Interviewer: An exposed phenylalanine sits in the middle of a helical site on our target, a bacterial TolC family protein.

The target sequence is: LGYERSKLNKINAEITKQQTDINLQQNIYQSYTNAKAALLRFNASNKSVEASQKAYDFAAKRYEAGLSNTLDLITNQNNLLRTKLDRLNNQFDYIFRIKLLEFYKGQGIKL

The starting minibinder, 70 residues long, is: DSDLSSESVLESIDEVFEAKEKKGNKAEKEKLKKLFKEMNKVAKSGKGSPQAITSYYKKLKKELNKILAN

Backbone model:
Amino acid sequence: LGYERSKLNKINAEITKQQTDINLQQNIYQSYTNAKAALLRFNASNKSVEASQKAYDFAAKRYEAGLSNTLDLITNQNNLLRTKLDRLNNQFDYIFRIKLLEFYKGQGIKL
Amino acid sequence: DSDLSSESVLESIDEVFEAKEKKGNKAEKEKLKKLFKEMNKVAKSGKGSPQAITSYYKKLKKELNKILAN
Repeated sequence: LGYERSKLNKINAEITKQQTDINLQQNIYQSYTNAKAALLRFNASNKSVEASQKAYDFAAKRYEAGLSNTLDLITNQNNLLRTKLDRLNNQFDYIFRIKLLEFYKGQGIKL
Repeated sequence: DSDLSSESVLESIDEVFEAKEKKGNKAEKEKLKKLFKEMNKVAKSGKGSPQAITSYYKKLKKELNKILAN
């Protein structure tokens, strides 16, 4: 009875360790995938900010030259703000995903 | 691996508030910067759990959504 209980306890401990290792690898892979997706979204939003900045700069030049009205200028200014807010949102998400990835990778290096 | 993310985020916060008008936004800007720095600090502390990091991220998103609503 004592030998059989000790053997079962060892087997259960080995299974628990294997499942813990699998879960950690899954968390690392998921975190890596999430961080990569967040980086792609940030890169896309950065291009949107660049385009919106150029559109605003052009709208400002037209307005200063008397070739457009205040509505055109404000519309482009609001769009530029929206794209910068979207980029900021994507930057927050990216940093969040990187910090999670670093946490899970740090757990893998503990030994 | 680059520190692009930390410095770039603080700069992007400044850019958003420059694109908005009004000094009334200074408190909102500093709150966003503080929450972002706190999330980074928790992540580095060795006591940073996914739950703690996520808690600060949720606070950060809540503050950003308030700015979007205005």

How do they meet?

Designer: That phenylalanine is target F92, and all three binder helices reach it, through V9, I13, L32, F36, Y57, L60 and L64. The structures and binding outcomes here are all computed, with no measurements behind them.

Interviewer: The first candidate carries the binder mutations M39V, S49N and I53T. Is binding up, down or flat?

Designer: Sharply down, in the prediction. Binder M39 rests against target I95 and F96, which valine no longer holds. Threonine at 53 keeps target F96 but loses L100. Less hydrophobic coverage is a likely cause, and the starting design stays.

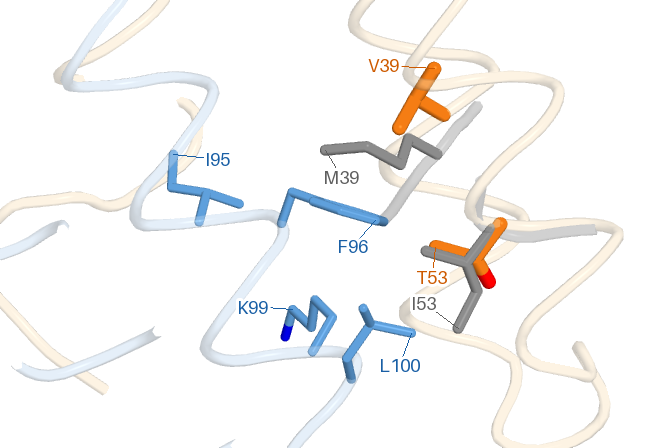
I53T and M39V are shown near target I95, F96, K99 and L100, with old side chains gray, new ones orange and target residues blue. Each close-up shows one of several predicted models, with close polar atoms joined by dashes; only those that persist from model to model count as bonds in the text.

Interviewer: Are F36V, M39W, P50I and L60E tolerated without loss of affinity?

Designer: No, predicted affinity falls steeply. No reliable bound arrangement emerges, so the new contacts are unknown. Binder F36 and L60 originally flank target F92, and shrinking one while charging the other plausibly spoils that pocket.

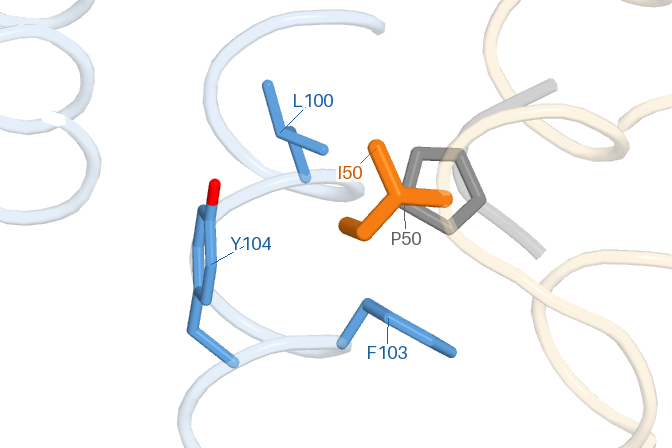
P50I is shown near target L100, F103 and Y104.

Interviewer: Is S5L with L32A deleterious to binding?

Designer: Yes, it is predicted to be. Leucine at 5 settles against target Y94 and I95, which serine only grazes, but alanine at 32 lets go of target F92, as does binder I13. The added contact apparently cannot offset those losses.

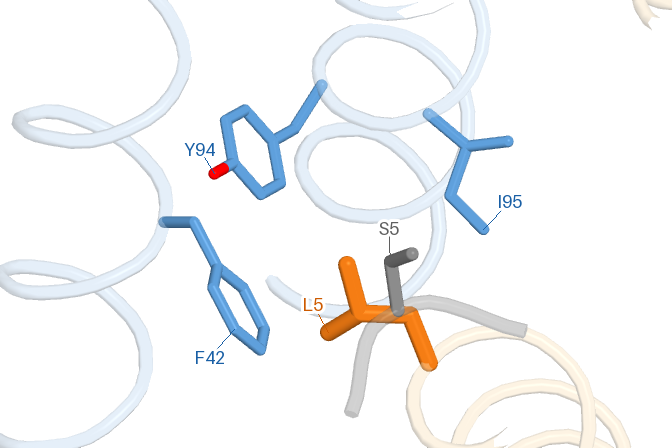
S5L is shown near target F42, Y94 and I95.

Interviewer: Which way does binding go with I13V and L32A?

Designer: Far down, as modelled. Both shortened side chains lose target F92, though valine keeps target L88. Binder K61 also loses its hydrogen bond to target N89. This suggests that enclosing the ring takes side chains with enough reach.

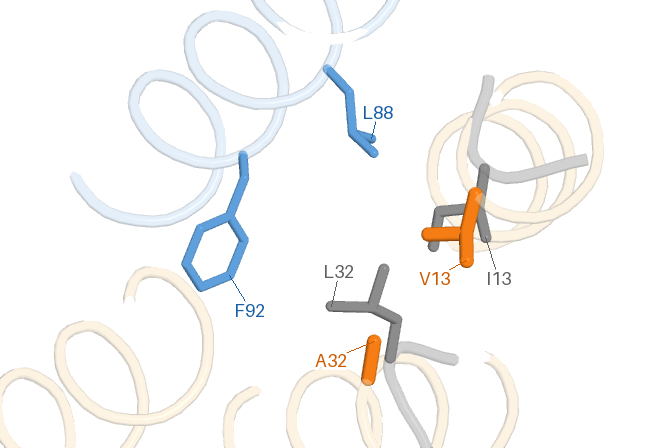
I13V and L32A are shown with target L88 and F92.

Interviewer: Can the binder take S5R and S12D without losing affinity?

Designer: No, computed affinity drops. Aspartate keeps serine's hydrogen bond to target Q91 and adds a salt bridge to target R87, but the new arginine finds no lasting partner. Binder A19 and M39 lose their hydrophobic contacts, which may outweigh the charge pairing.

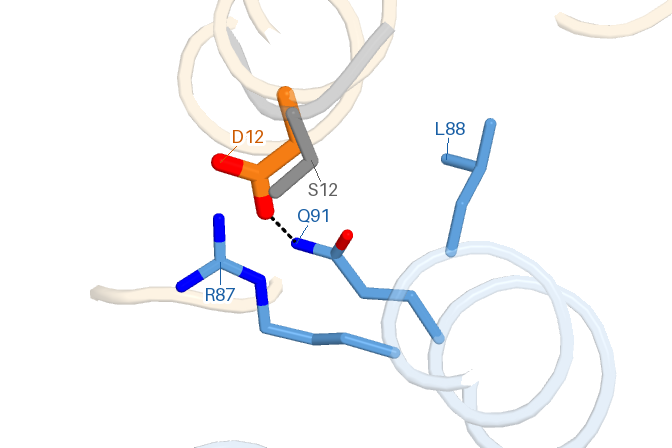
S12D is shown with target R87, L88 and Q91.

Interviewer: Do E7D, V9I and E15K harm binding?

Designer: Yes, predicted binding weakens. Isoleucine at 9 touches target Q91 and I95 as well as F92, and position 7 stays off the interface. Lysine at 15 gives up the salt bridge to target R87 and the contact with K84, both probably poor neighbours for another positive charge.

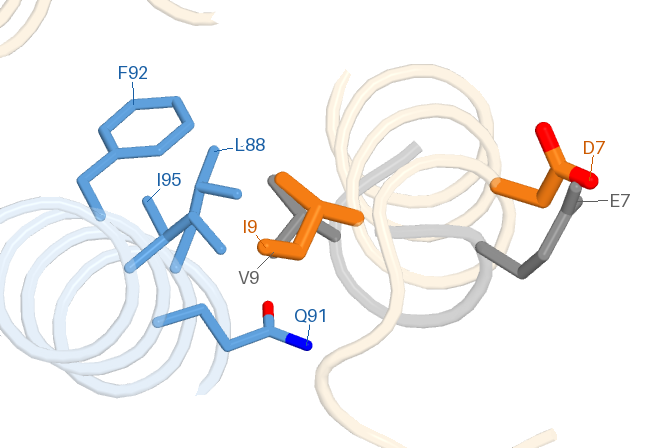
V9I and E7D are shown with target L88, Q91, F92 and I95.

Interviewer: Up, down or flat after S6P, V9A and A19M?

Designer: Up, by the prediction. Alanine at 19 touches only target L81, whereas the long, flexible methionine spans L80, L81 and K84. Alanine at 9 still meets target F92, and position 6 remains out of contact. Methionine is a plausible contributor, though it is not tested alone. All three mutations carry forward in the best design so far.

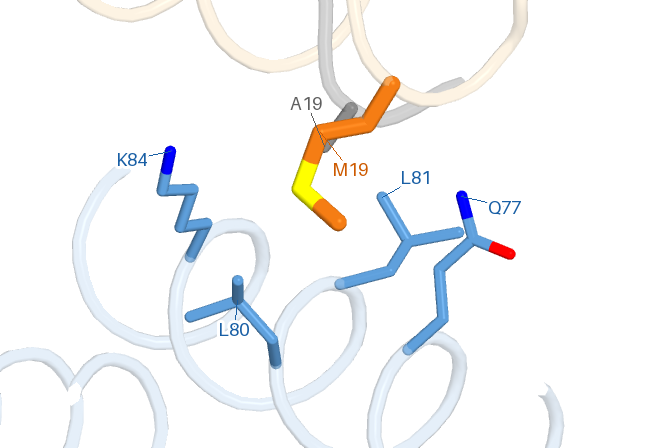
A19M is shown with target Q77, L80, L81 and K84.

Interviewer: Does that design tolerate K44N and I53F?

Designer: No, it is expected to lose affinity. Position 44 goes from no contact to brushing target K99. Phenylalanine at 53 keeps target F96, K99 and L100 but loses F103, so a rigid ring may fit less well than branched isoleucine.

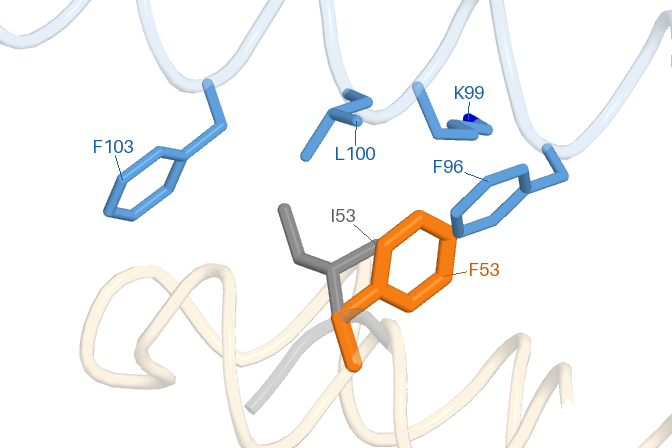
I53F is shown with target F96, K99, L100 and F103.

Interviewer: Are S8P, A9R, E15L and F36Y deleterious?

Designer: Yes, modelled binding suffers, and the binder shifts position. Proline trades the hydrogen bond to target Q91 for contact with Y94 and I95. Positions 9 and 36 leave target F92, and leucine cannot keep the salt bridge to target R87. Any of these could matter.

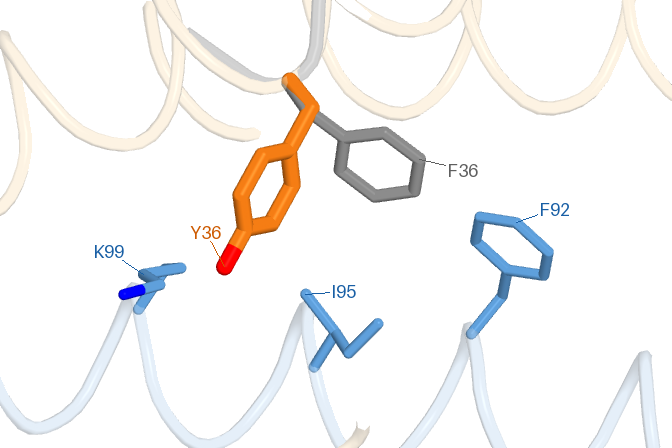
F36Y is shown with target F92, I95 and K99.

Interviewer: Where does binding go with D1Y, I53M and Y57L?

Designer: A long way down, in the prediction. Leucine at 57 still touches target F92 and F96 but lacks tyrosine's hydrogen bond to target D93. Methionine at 53 loses target L100 and F103, while the new tyrosine at 1 merely skims target N46.

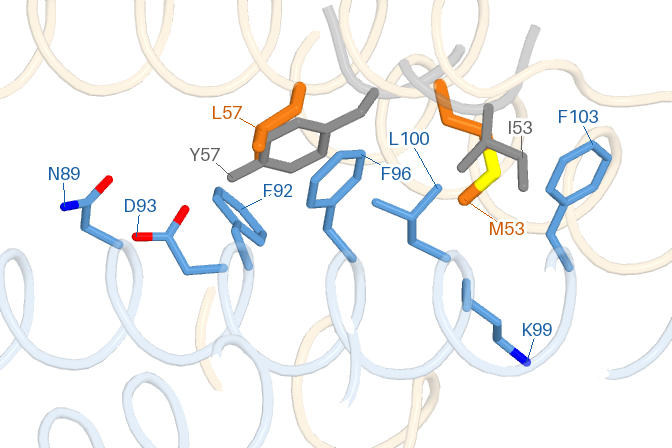
I53M and Y57L are shown with target F92, D93, F96, L100 and F103.

Interviewer: Is affinity preserved with K66R and L68A?

Designer: Yes, and predicted affinity even improves. Position 66 makes no lasting contact either way, and alanine at 68 touches target L85 as leucine does, so the contacts don't explain the gain. Both mutations join the best design so far.

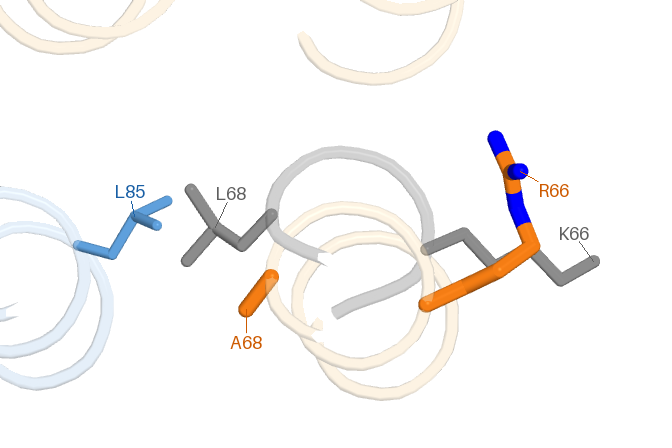
L68A and K66R are shown with target L85, the old binder laid onto the new pose.

Interviewer: Do M39L, P50S and I53L hurt binding?

Designer: Yes, severely, as computed. Serine at 50 keeps target F103 and Y104, but leucine at 39 loses target F96. Leucine at 53 makes only glancing contacts, where isoleucine sits against target F96 and L100. Shape seems to matter even among similarly hydrophobic residues.

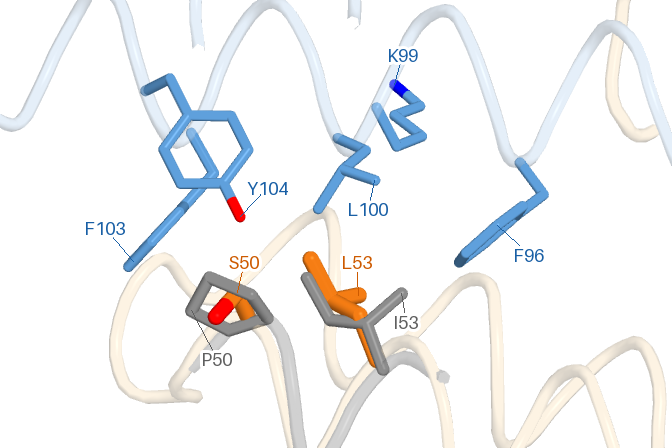
P50S and I53L are shown with target F96, K99, L100, F103 and Y104.

Interviewer: Is binding up, down or flat with L4M, S5Y, L32T and P50I?

Designer: Predicted binding is far down. Tyrosine gains a hydrogen bond to target Y94, isoleucine adds target L100, and threonine still touches target F92. However, position 4 loses target F42 and Y94, and binder I53 loses target L100. These mixed changes don't readily explain so large a drop.

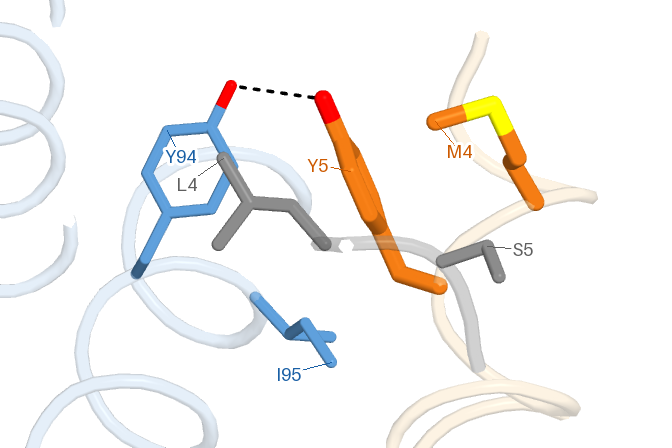
L4M and S5Y are shown with target Y94 and I95, the old binder laid onto the new pose.

Interviewer: Are L4A, A9G, F36Y and L60V tolerated?

Designer: No, a large loss of affinity is predicted. Positions 4 and 9 shrink to fleeting contacts, and binder M39 loses target F96. Positions 36 and 60 keep their partners, though an added hydroxyl and a shorter side chain may suit target F92 less well.

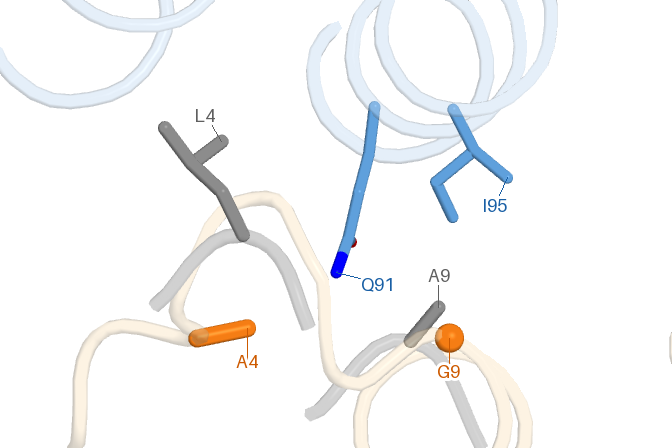
L4A and A9G are shown with target Q91 and I95, the old binder laid onto the new pose.

Interviewer: Is a candidate with L4G, K44D, P50A and N65Q at a disadvantage?

Designer: No, it has a predicted binding advantage. Aspartate at 44 forms a salt bridge with target K99, where lysine has no partner. Glycine loosens leucine's hold on target F42 and Y94, but binder D1 and S2 now engage target N46, and S2 reaches target F42, perhaps because the loop bends more freely. Alanine keeps target F103 and Y104, and position 65 stays clear. No single mutation can take the credit, and all four enter the best design so far.

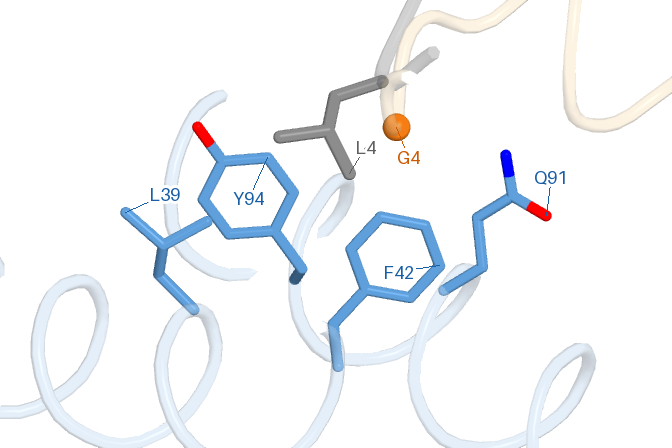
L4G is shown with target L39, F42, Q91 and Y94.

Interviewer: Does binding rise, fall or hold with K37L and E38L?

Designer: It holds about level in the prediction. Neither position has a lasting target contact before or after, so the leucines presumably have nothing to grip. They are not kept.

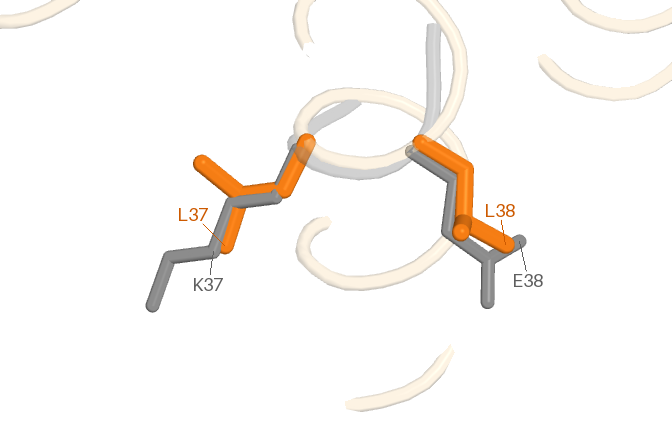
K37L and E38L are shown with no target residue close enough to draw.

Interviewer: Does affinity survive S5T, S8A and E38L?

Designer: Yes, computed affinity is roughly unchanged. Position 5 still grazes target I95, and 38 stays clear. Alanine loses the hydrogen bond to target Q91, and binder D1 and S2 release target N46, but the backbone of binder D3 picks up target Q91, possibly compensating. The best design so far stands.

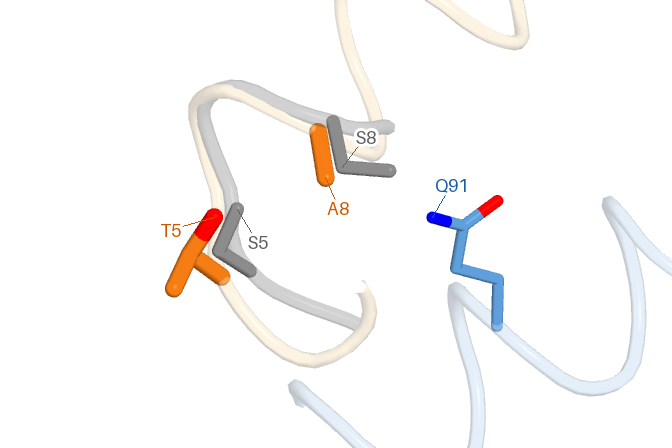
S5T and S8A are shown with target Q91.

Interviewer: Are A9Y, F36S, N40S and A68L deleterious?

Designer: Yes, strongly so in the prediction. Tyrosine at 9 spreads from target Q91 onto L88, F92 and I95, but serine at 36 abandons F92 and I95. Binder I13 and L32 also lose target F92, suggesting a disrupted pocket. Position 40 loosens from target K99, while 68 keeps target L85.

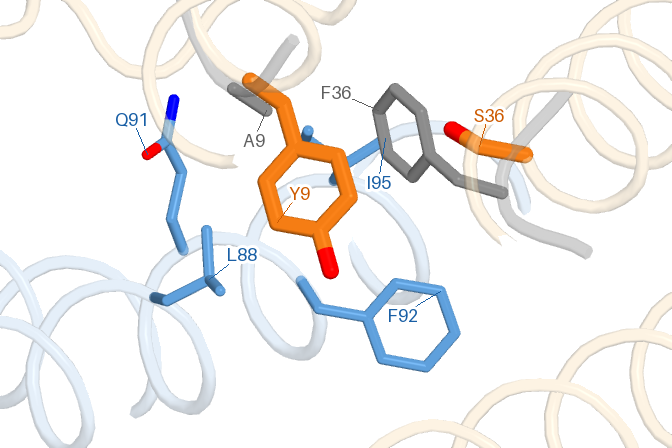
A9Y and F36S are shown with target L88, Q91, F92 and I95.

Interviewer: Which design is best overall?

Designer: The one carrying L4G, S6P, V9A, A19M, K44D, P50A, N65Q, K66R and L68A. It is predicted to bind far better than the start, with a confidently modelled interface.

Its sequence is: DSDGSPESALESIDEVFEMKEKKGNKAEKEKLKKLFKEMNKVADSGKGSAQAITSYYKKLKKELQRIAAN

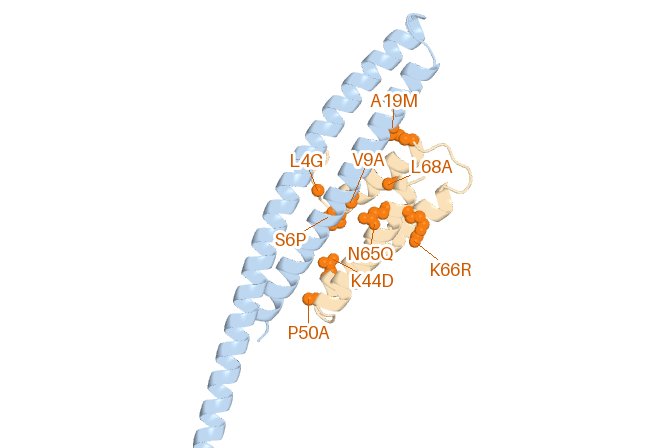
The whole final complex is shown with the target pale blue, the binder pale orange and side chains that differ from the start as orange spheres.

Interviewer: So what does this target want from a binder?

Designer: The predictions favor a closely fitted hydrophobic centre. Binder I13, L32, F36, L60 and L64 surround target F92, while binder M39 and I53 cover target F96. Binder Y57 touches both rings and hydrogen-bonds to target D93. Every candidate that replaces binder L32, F36, M39 or I53 fares worse, although the mutations come in groups, so each residue's role is an inference.

Around that centre, they favor acidic side chains at binder 15 and 44, facing target K84, R87 and K99, and a long hydrophobic one at binder 19, over target L80 and L81. Alanine suffices at binder 9, 50 and 68, and glycine at 4 is compatible with a loop that reaches target F42 and N46.

They argue against reversing the charge at binder 15, and against shortening, reshaping or adding polarity to the side chains around target F92 and F96, even in exchange for new contacts elsewhere.